Q: A helix of this target, a putative regulatory protein, presents a tryptophan with lysines close by. The binder is an antibody Fv.

The target is: MAINDNINKILRDRDLKAWKLAKEIGVDSGNLYAILRGENKNPTIDTLIKIADYLDITLDELVGR

The starting design is: VH: QVQLQESGPGLVKPSQTLSLTCSFSGFSDPTSGMNVGWIRQPSGKGLEWLAHIWWDGDTEYNPSLKSRLTISKDTSKNQVSLKITSVTAADTAVYFCAHLDSETLTFAYWGQGTLVTVSS VL: DIQMTQSTSSLSASVGDRVTITCRASQSINKMLNWYQQKPGKAVKLLIYYARSLQSGVPSRFSGSGSGTDYTLTISSLQQEDFATYFCQQSSSGTFTFGQGTKLEIK

Backbone model:
């Protein structure tokens, strides 16, 4: 499963909006939405850590392995 | 289906508080559809975003105007209100409310606008 | 605090012309760039979001392109109803900023 599909599924399952995630982890909406749209297939490790830490999941869960 | 309509005073004197109301309808999911922003346009000029409120009550304000702006909602009336304190002639504009789409971060549907003139 | 610049305030064109309107951001906005059409007496209409995505109900003669800081709106064959003012708008930073607008007039 592609990383954007997995993140979008987690957000949907938790009823968490993308704009809220971007605000809470301190990432520009443009950067996060590019990941979620599948346009950025290689996010920085820093961004992935911020997302995983906020969601309280492992990086393996975040990337769907 | 989505409809928004602005209501305002038409004329306001300098130093007073401008109060605007946006009435909206046509959202299939009331909780996701209550994202409303305010945009203004002085005559012959461009568009300026003022503030928006999310369905959960979170707000954002234009930083250059934040000290003078208050946005709030009344879910029982399907209304969002904006107040601008200490108005001057520079606040004369057409004021629009618009639905903010949380998935695309766009102003997807707009009202027709209401003219507010600040004059003594 | 992202500034959006539309360097051309007014364009004259004829029906059938290909028209390009440009928009520049003061920093990269990752294609979080929307285009709107405004006509007197009508509600503002969303045309393009994510730089290139066509809003439902918008004719296919409208297209968007660009990345980073430089974006364009193209009308491939201008129609009478396309004479309007066009605004770009960024949604990258949690705040929203519009360009000054480009008025498209009949030549």
């Amino acid at each position: 499963m592609a990383i954007n599909d997995n993140i979008n599924k987690i957000l949907r399952d938790r009823d968490l909006k993308a704009w809220k995630l971007a605000k809470e982890i301190g990432v520009d909406s443009g950067n996060l939405y590019a990941i979620l749209r599948g346009e950025n297939k290689n996010p920085t490790i820093d961004t992935l850590i911020k997302i995983a830490d906020y969601l309280d999941i492992t990086l393996d869960e975040l990337v769907g392995r | 289906q989505v409809q928004l309509q602005e209501s305002g005073p038409g004329l306001v004197k300098p130093s007073q508080t401008l109060s605007l109301t946006c009435s909206f309808s046509g959202f299939s999911d009331p909780t996701s559809g209550m994202n409303v922003g305010w945009i203004r346009q002085p005559s012959g000029k461009g568009l300026e975003w003022l503030a928006h409120i999310w369905w959960d009550g979170d707000t954002e304000y234009n930083p250059s105007l934040k000290s003078r702006l208050t946005i709030s909602k009344d879910t029982s009336k399907n209304q969002v209100s904006l107040k601008i304190t200490s108005v001057t002639a520079a606040d004369t504009a057409v004021y629009f409310c618009a639905h903010l789409d949380s998935e695309t971060l766009t102003f997807a549907y707009w009202g027709q606008g209401t003219l507010v003139t600040v004059s003594s | 605090d992202i500034q959006m610049t539309q360097s051309t305030s007014s364009l004259s064109a004829s029906v059938g012309d290909r028209v390009t309107i440009t928009c520049r951001a003061s920093q990269s906005i990752n294609k979080m760039l929307n285009w709107y059409q405004q006509k007197p007496g009508k509600a503002v209409k969303l045309l393009i979001y994510y730089a290139r995505s066509l809003q439902s109900g918008v004719p296919s003669r409208f297209s968007g392109s660009g990345s980073g800081t430089d974006y364009t709106l193209t009308i491939s064959s201008l129609q009478q109803e396309d004479f309007a003012t066009y605004f770009c708008q960024q949604s990258s930073s949690g705040t929203f900023t519009f360009g000054q607008g480009t008025k498209l007039e009949i030549k």

How should I read the comparisons?

A: Every structure and change in binding here is computed, not measured. H: and L: mark the binder's heavy and light chains, numbered sequentially along each, and unprefixed residues are the target's. Each candidate is built on, and compared with, the best design so far, called the parent.

Q: L:Met32 rests against Gly30 and Tyr33, and L:Ser92 hydrogen-bonds backbone to backbone with Ser29 and Gly30. How would you describe the impact of L:Met32Tyr/L:Ser92Tyr?

A: Strongly negative, the predictions say. No reliable bound arrangement emerges. Two large rings may crowd the close approach to Gly30, though neither can be blamed separately.

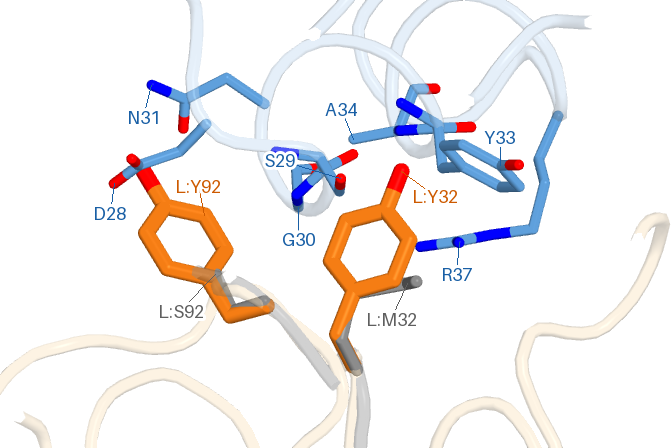
L:Met32Tyr/L:Ser92Tyr overlaid on the parent's pose near Ser29, Gly30 and Tyr33, with old side chains gray, new ones orange and target residues blue. Each close-up shows one of several predicted models, with close polar atoms joined by dashes; only those that persist from model to model count as bonds in the text.

Q: H:Asp56 forms a salt bridge with Lys20. Briefly, what is the expected effect of H:Asp56Trp?

A: It is expected to diminish binding greatly. The binder cannot be placed with confidence, plausibly because a bulky neutral ring replaces the lysine's charge partner.

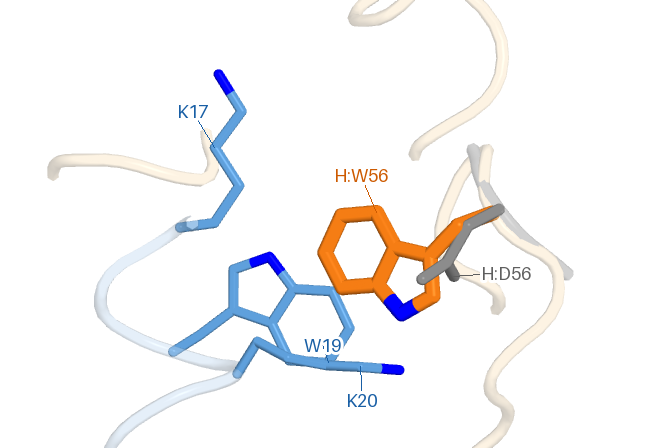
H:Asp56Trp overlaid on the parent's pose near Lys17, Trp19 and Lys20.

Q: H:Asp58 lies against Trp19 and pairs with Lys20 and Lys23, while L:Ser91 grazes Ser29. Would H:Asp58Glu/L:Ser91Arg compromise the binder's hold?

A: Yes, severely, as modelled, leaving no dependable structure. Glutamate keeps the charge, so its extra length or the arginine's bulk may be responsible.

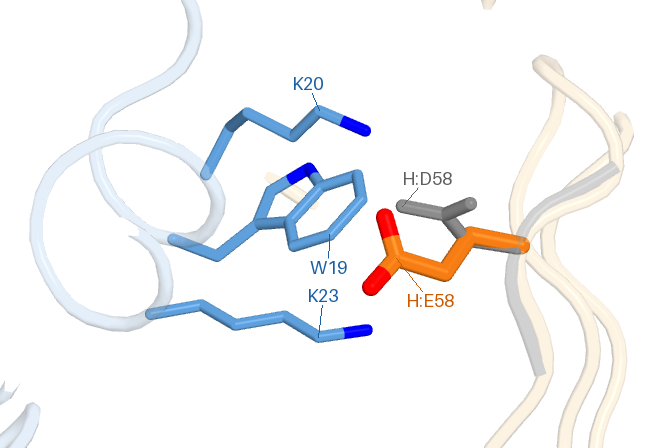
H:Asp58Glu overlaid on the parent's pose near Trp19, Lys20 and Lys23.

Q: L:Asn30 touches Gly30, hydrogen-bonds to Asn31 and has a backbone hydrogen bond with Arg37, against which L:Tyr50 lies. What impact does L:Asn30Phe/L:Tyr50Asn have?

A: A negligible one is predicted. Phenylalanine keeps the backbone bond and covers Gly30, Asn31 and Ala34, while L:Asn50 hardly reaches Arg37. A gain and a loss may cancel.

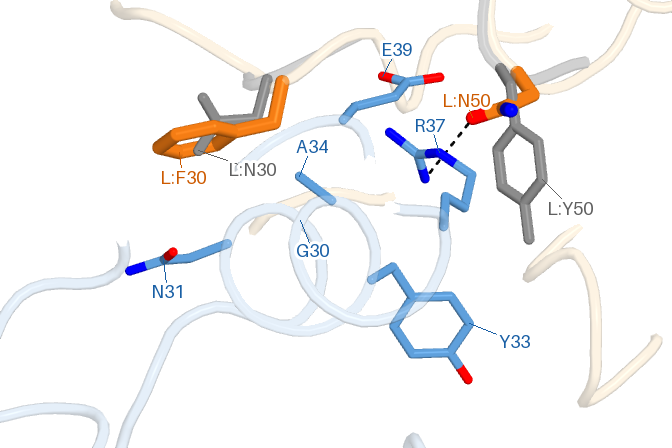
L:Asn30Phe/L:Tyr50Asn beside Gly30, Asn31, Ala34 and Arg37.

Q: At that same CDR-L1 asparagine, what effect is expected from L:Asn30Glu?

A: Essentially none is expected. Glutamate retains only the Gly30 contact, suggesting that the asparagine's hydrogen bonds contribute little.

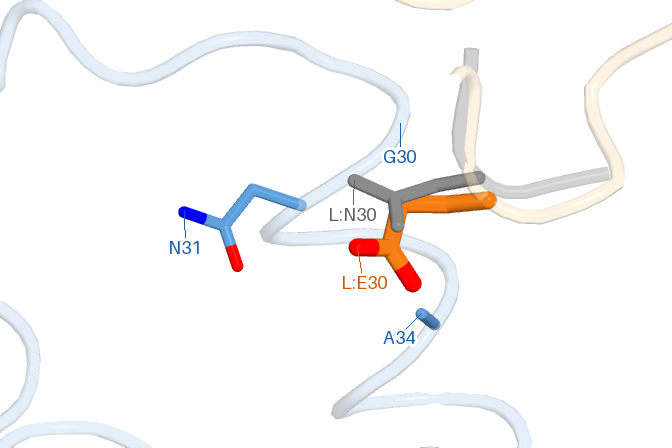
L:Asn30Glu beside Gly30, Asn31 and Ala34.

Q: L:Ser93, in CDR-L3, just brushes Asp28. Would L:Ser93Arg loosen the hold?

A: Unlikely; the predicted hold stays about the same. Arginine settles against Asp28 in a salt bridge, but the backbone bond between L:Asn30 and Arg37 disappears. That loss, or the cost of pulling charges out of water, may offset the bridge.

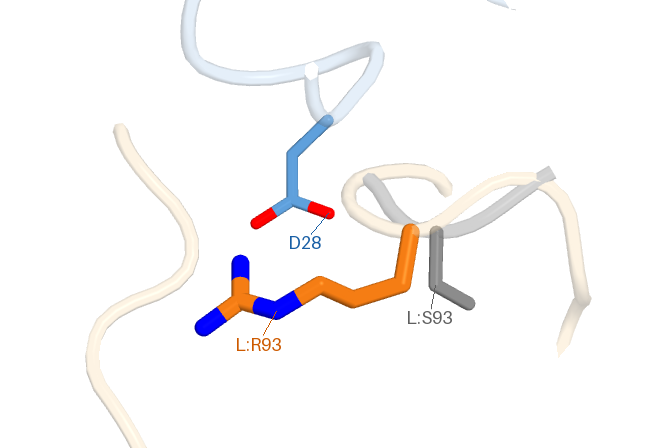
L:Ser93Arg beside Asp28.

Q: Returning to L:Asn30 and its bonds with Asn31 and Arg37, how would you rate L:Asn30Pro?

A: Its computed impact is negligible. Proline touches only Gly30, again implying that those bonds are dispensable.

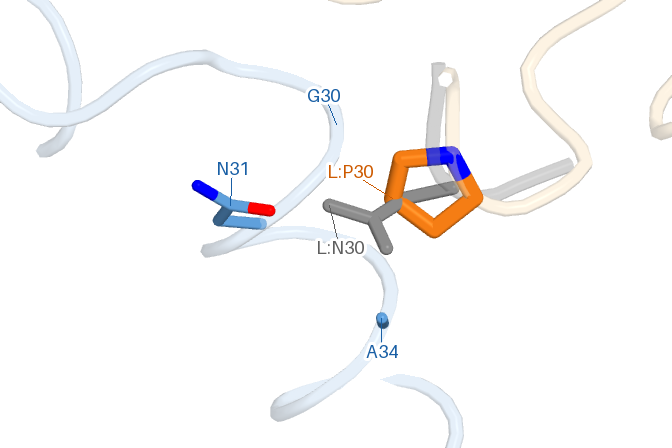
L:Asn30Pro near Gly30, Asn31 and Ala34.

Q: L:Gln27, in CDR-L1, has only a glancing contact with Asp28. What should I expect from L:Gln27His?

A: No real change in predicted binding. Histidine makes no lasting target contact, so this peripheral position probably matters little.

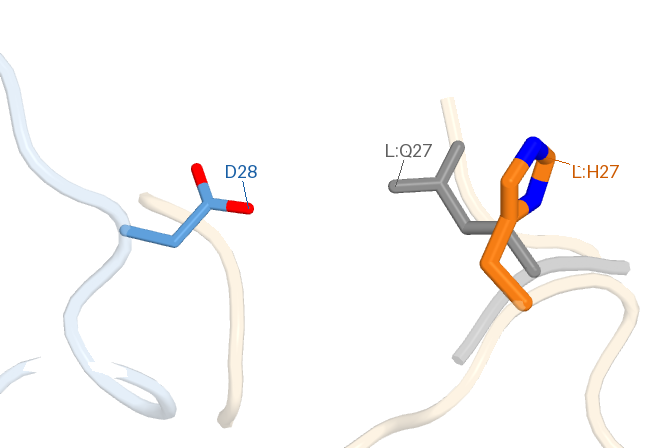
L:Gln27His near Asp28.

Q: H:Asp58 meets Trp19, Lys20 and Lys23, whereas L:Gln55 has no stable target contact. Would H:Asp58Asn/L:Gln55Ala weaken the hold?

A: Probably not; the modelled hold is similar. Asparagine stays against Trp19 and hydrogen-bonds to Lys23, while the alanine remains unengaged. Elsewhere, H:Glu103 gains a salt bridge with Lys17 and L:Asn30 loses its backbone bond with Arg37. The new bridge may compensate for those the aspartate made.

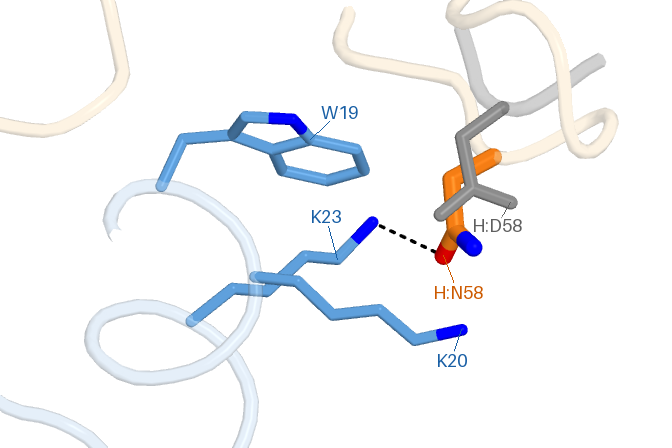
H:Asp58Asn beside Trp19, Lys20 and Lys23.

Q: Take that aspartate again, together with H:Leu105, which leans on Tyr33 from CDR-H3. What is the impact of H:Asp58Leu/H:Leu105Ile?

A: Very negative, by prediction, with no trustworthy placement. Unlike aspartate or asparagine, leucine offers Lys23 no polar partner. Isoleucine's earlier branching could also disturb the fit against Tyr33.

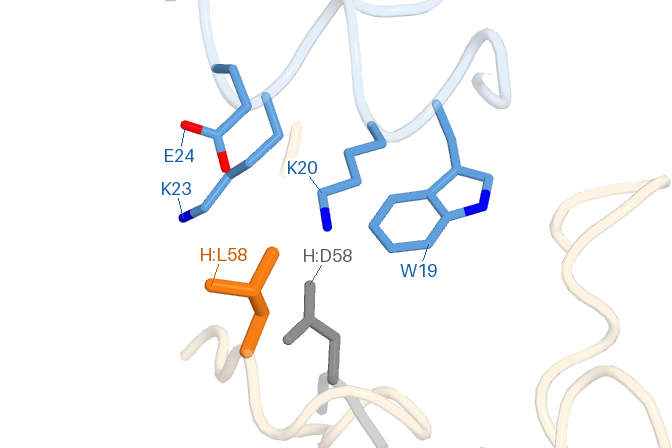
H:Asp58Leu near Trp19, Lys20, Lys23 and Glu24.

Q: For the same leucine on Tyr33, what is the expected effect of H:Leu105Met alone?

A: Little or none is expected, so the starting design remains the parent. Methionine reaches both Trp19 and Tyr33, H:Trp54 and H:Asp56 engage Lys17, and L:Asn30 bonds to the Gly30 backbone. However, H:Asp58 leaves Trp19 and L:Ser92 loses its backbone bonds, apparently an even trade.

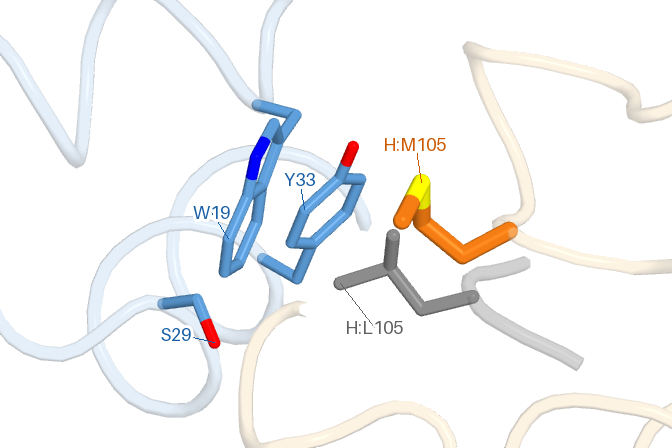
H:Leu105Met beside Trp19, Ser29 and Tyr33.

Q: L:Lys31, in CDR-L1, skims Arg37 and Glu39. Would L:Lys31Asn compromise the hold?

A: Unlikely; the hold is predicted to tighten, and this candidate becomes the parent. Asparagine only brushes Glu39, so the contacts explain little. Removing a positive charge near Arg37 may relieve repulsion.

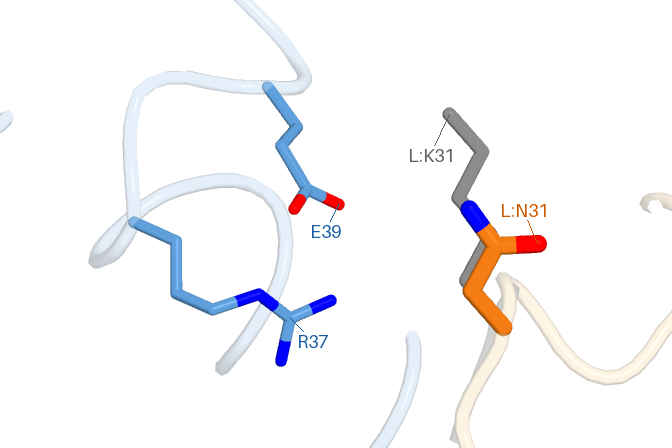
L:Lys31Asn beside Arg37 and Glu39.

Q: H:Trp55, in CDR-H2, scarcely meets Trp19, and L:Tyr50, in CDR-L2, rests on Arg37. How would you describe the impact of H:Trp55Gly/L:Tyr50Trp?

A: Strongly positive in the predictions, and both replacements pass into the new parent. Glycine has no persistent target contact, L:Trp50 lies against Arg37, and H:Asp58 now also presses against Lys23. The broader ring may suit arginine's flat, charged end, while glycine may let its loop settle closer. Their contributions cannot be separated.

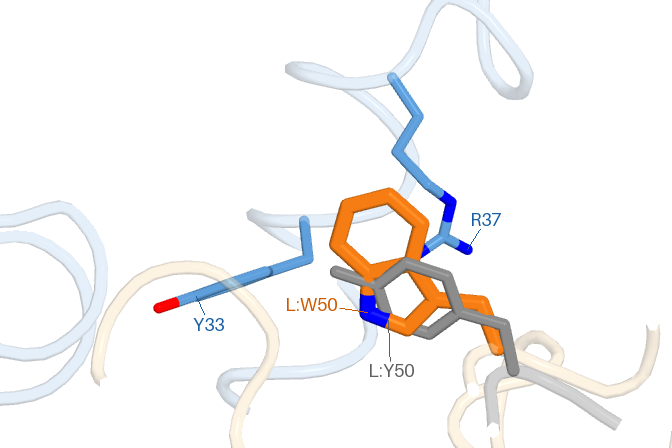
L:Tyr50Trp beside Tyr33 and Arg37.

Q: H:Trp54 sits against Trp19. L:Asn30 now touches Gly30 and Ala34, keeping its backbone bond with Arg37. What is expected of H:Trp54Tyr/L:Asn30Ser?

A: No appreciable change in computed binding, so the parent stays. Tyrosine still meets Trp19, and serine gives up only Ala34. Either aromatic ring seems adequate here.

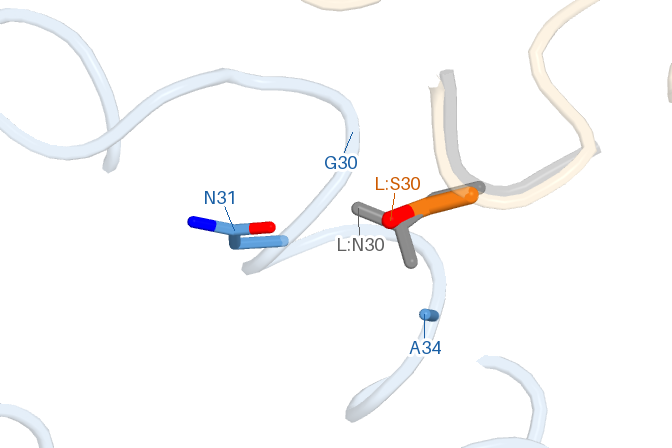
L:Asn30Ser near Gly30, Asn31 and Ala34.

Q: With L:Asn30 placed as before, and L:Ser91 lightly touching Ser29 and Gly30, would L:Asn30Gln/L:Ser91Tyr weaken the hold?

A: Yes, a large loss is predicted, with no credible bound structure. Crowding by the tyrosine is the likelier cause, since L:Asn30 tolerates varied replacements and the other candidate enlarging L:Ser91 also fares badly. Neither candidate isolates that position, though.

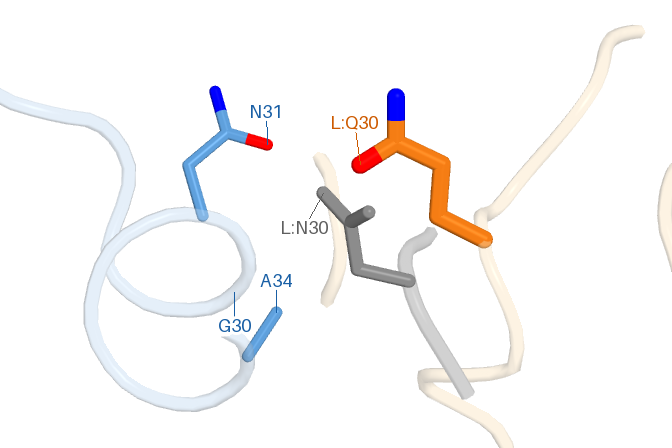
L:Asn30Gln near Gly30, Asn31 and Ala34.

Q: H:Asn35, in CDR-H1, makes no consistent contact with the target. What impact does H:Asn35Asp have?

A: A positive one is predicted, and the replacement is kept. Aspartate has no regular target contact either, so contacts do not explain the gain. Longer-range attraction to this positively charged site is one possibility.

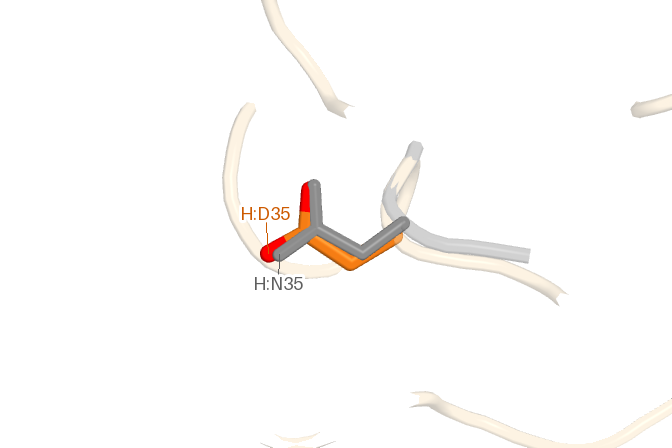
H:Asn35Asp, with no target residue close enough to be drawn.

Q: Which design ranks best overall?

A: The one carrying H:Asn35Asp/H:Trp55Gly/L:Lys31Asn/L:Tyr50Trp. It is predicted to bind far better than the start, with a confidently modelled interface in which L:Asn31 hydrogen-bonds to Glu39.

Its sequence is: VH: QVQLQESGPGLVKPSQTLSLTCSFSGFSDPTSGMDVGWIRQPSGKGLEWLAHIWGDGDTEYNPSLKSRLTISKDTSKNQVSLKITSVTAADTAVYFCAHLDSETLTFAYWGQGTLVTVSS VL: DIQMTQSTSSLSASVGDRVTITCRASQSINNMLNWYQQKPGKAVKLLIYWARSLQSGVPSRFSGSGSGTDYTLTISSLQQEDFATYFCQQSSSGTFTFGQGTKLEIK

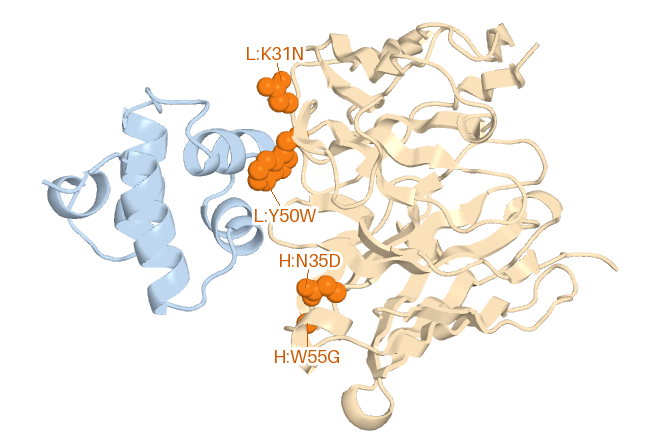
The whole final complex, with the target pale blue, the binder pale orange and side chains that differ from the start as orange spheres.

Q: What does this target want from a binder?

A: The predictions favor acidic partners for Lys20 and Lys23, supplied by H:Asp56, H:Asp58 and H:Glu60, although asparagine appears tolerable in place of H:Asp58. They favor an aromatic ring against Trp19, as at H:Trp54, and flexible hydrophobic side chains against Tyr33, as at H:Leu105 and L:Met32. Near Arg37 they prefer neutral L:Asn31 and the broad ring of L:Trp50, the latter assessed only alongside H:Gly55. Away from direct contact, they prefer acidic H:Asp35.

Small residues at L:Ser91 and L:Ser92 seem to suit the backbone approach to Ser29 and Gly30. The predictions argue against adding bulk there, and against hydrophobic replacements for the aspartates facing the lysines. Varying L:Asn30 or reaching for Asp28 brings no predicted benefit.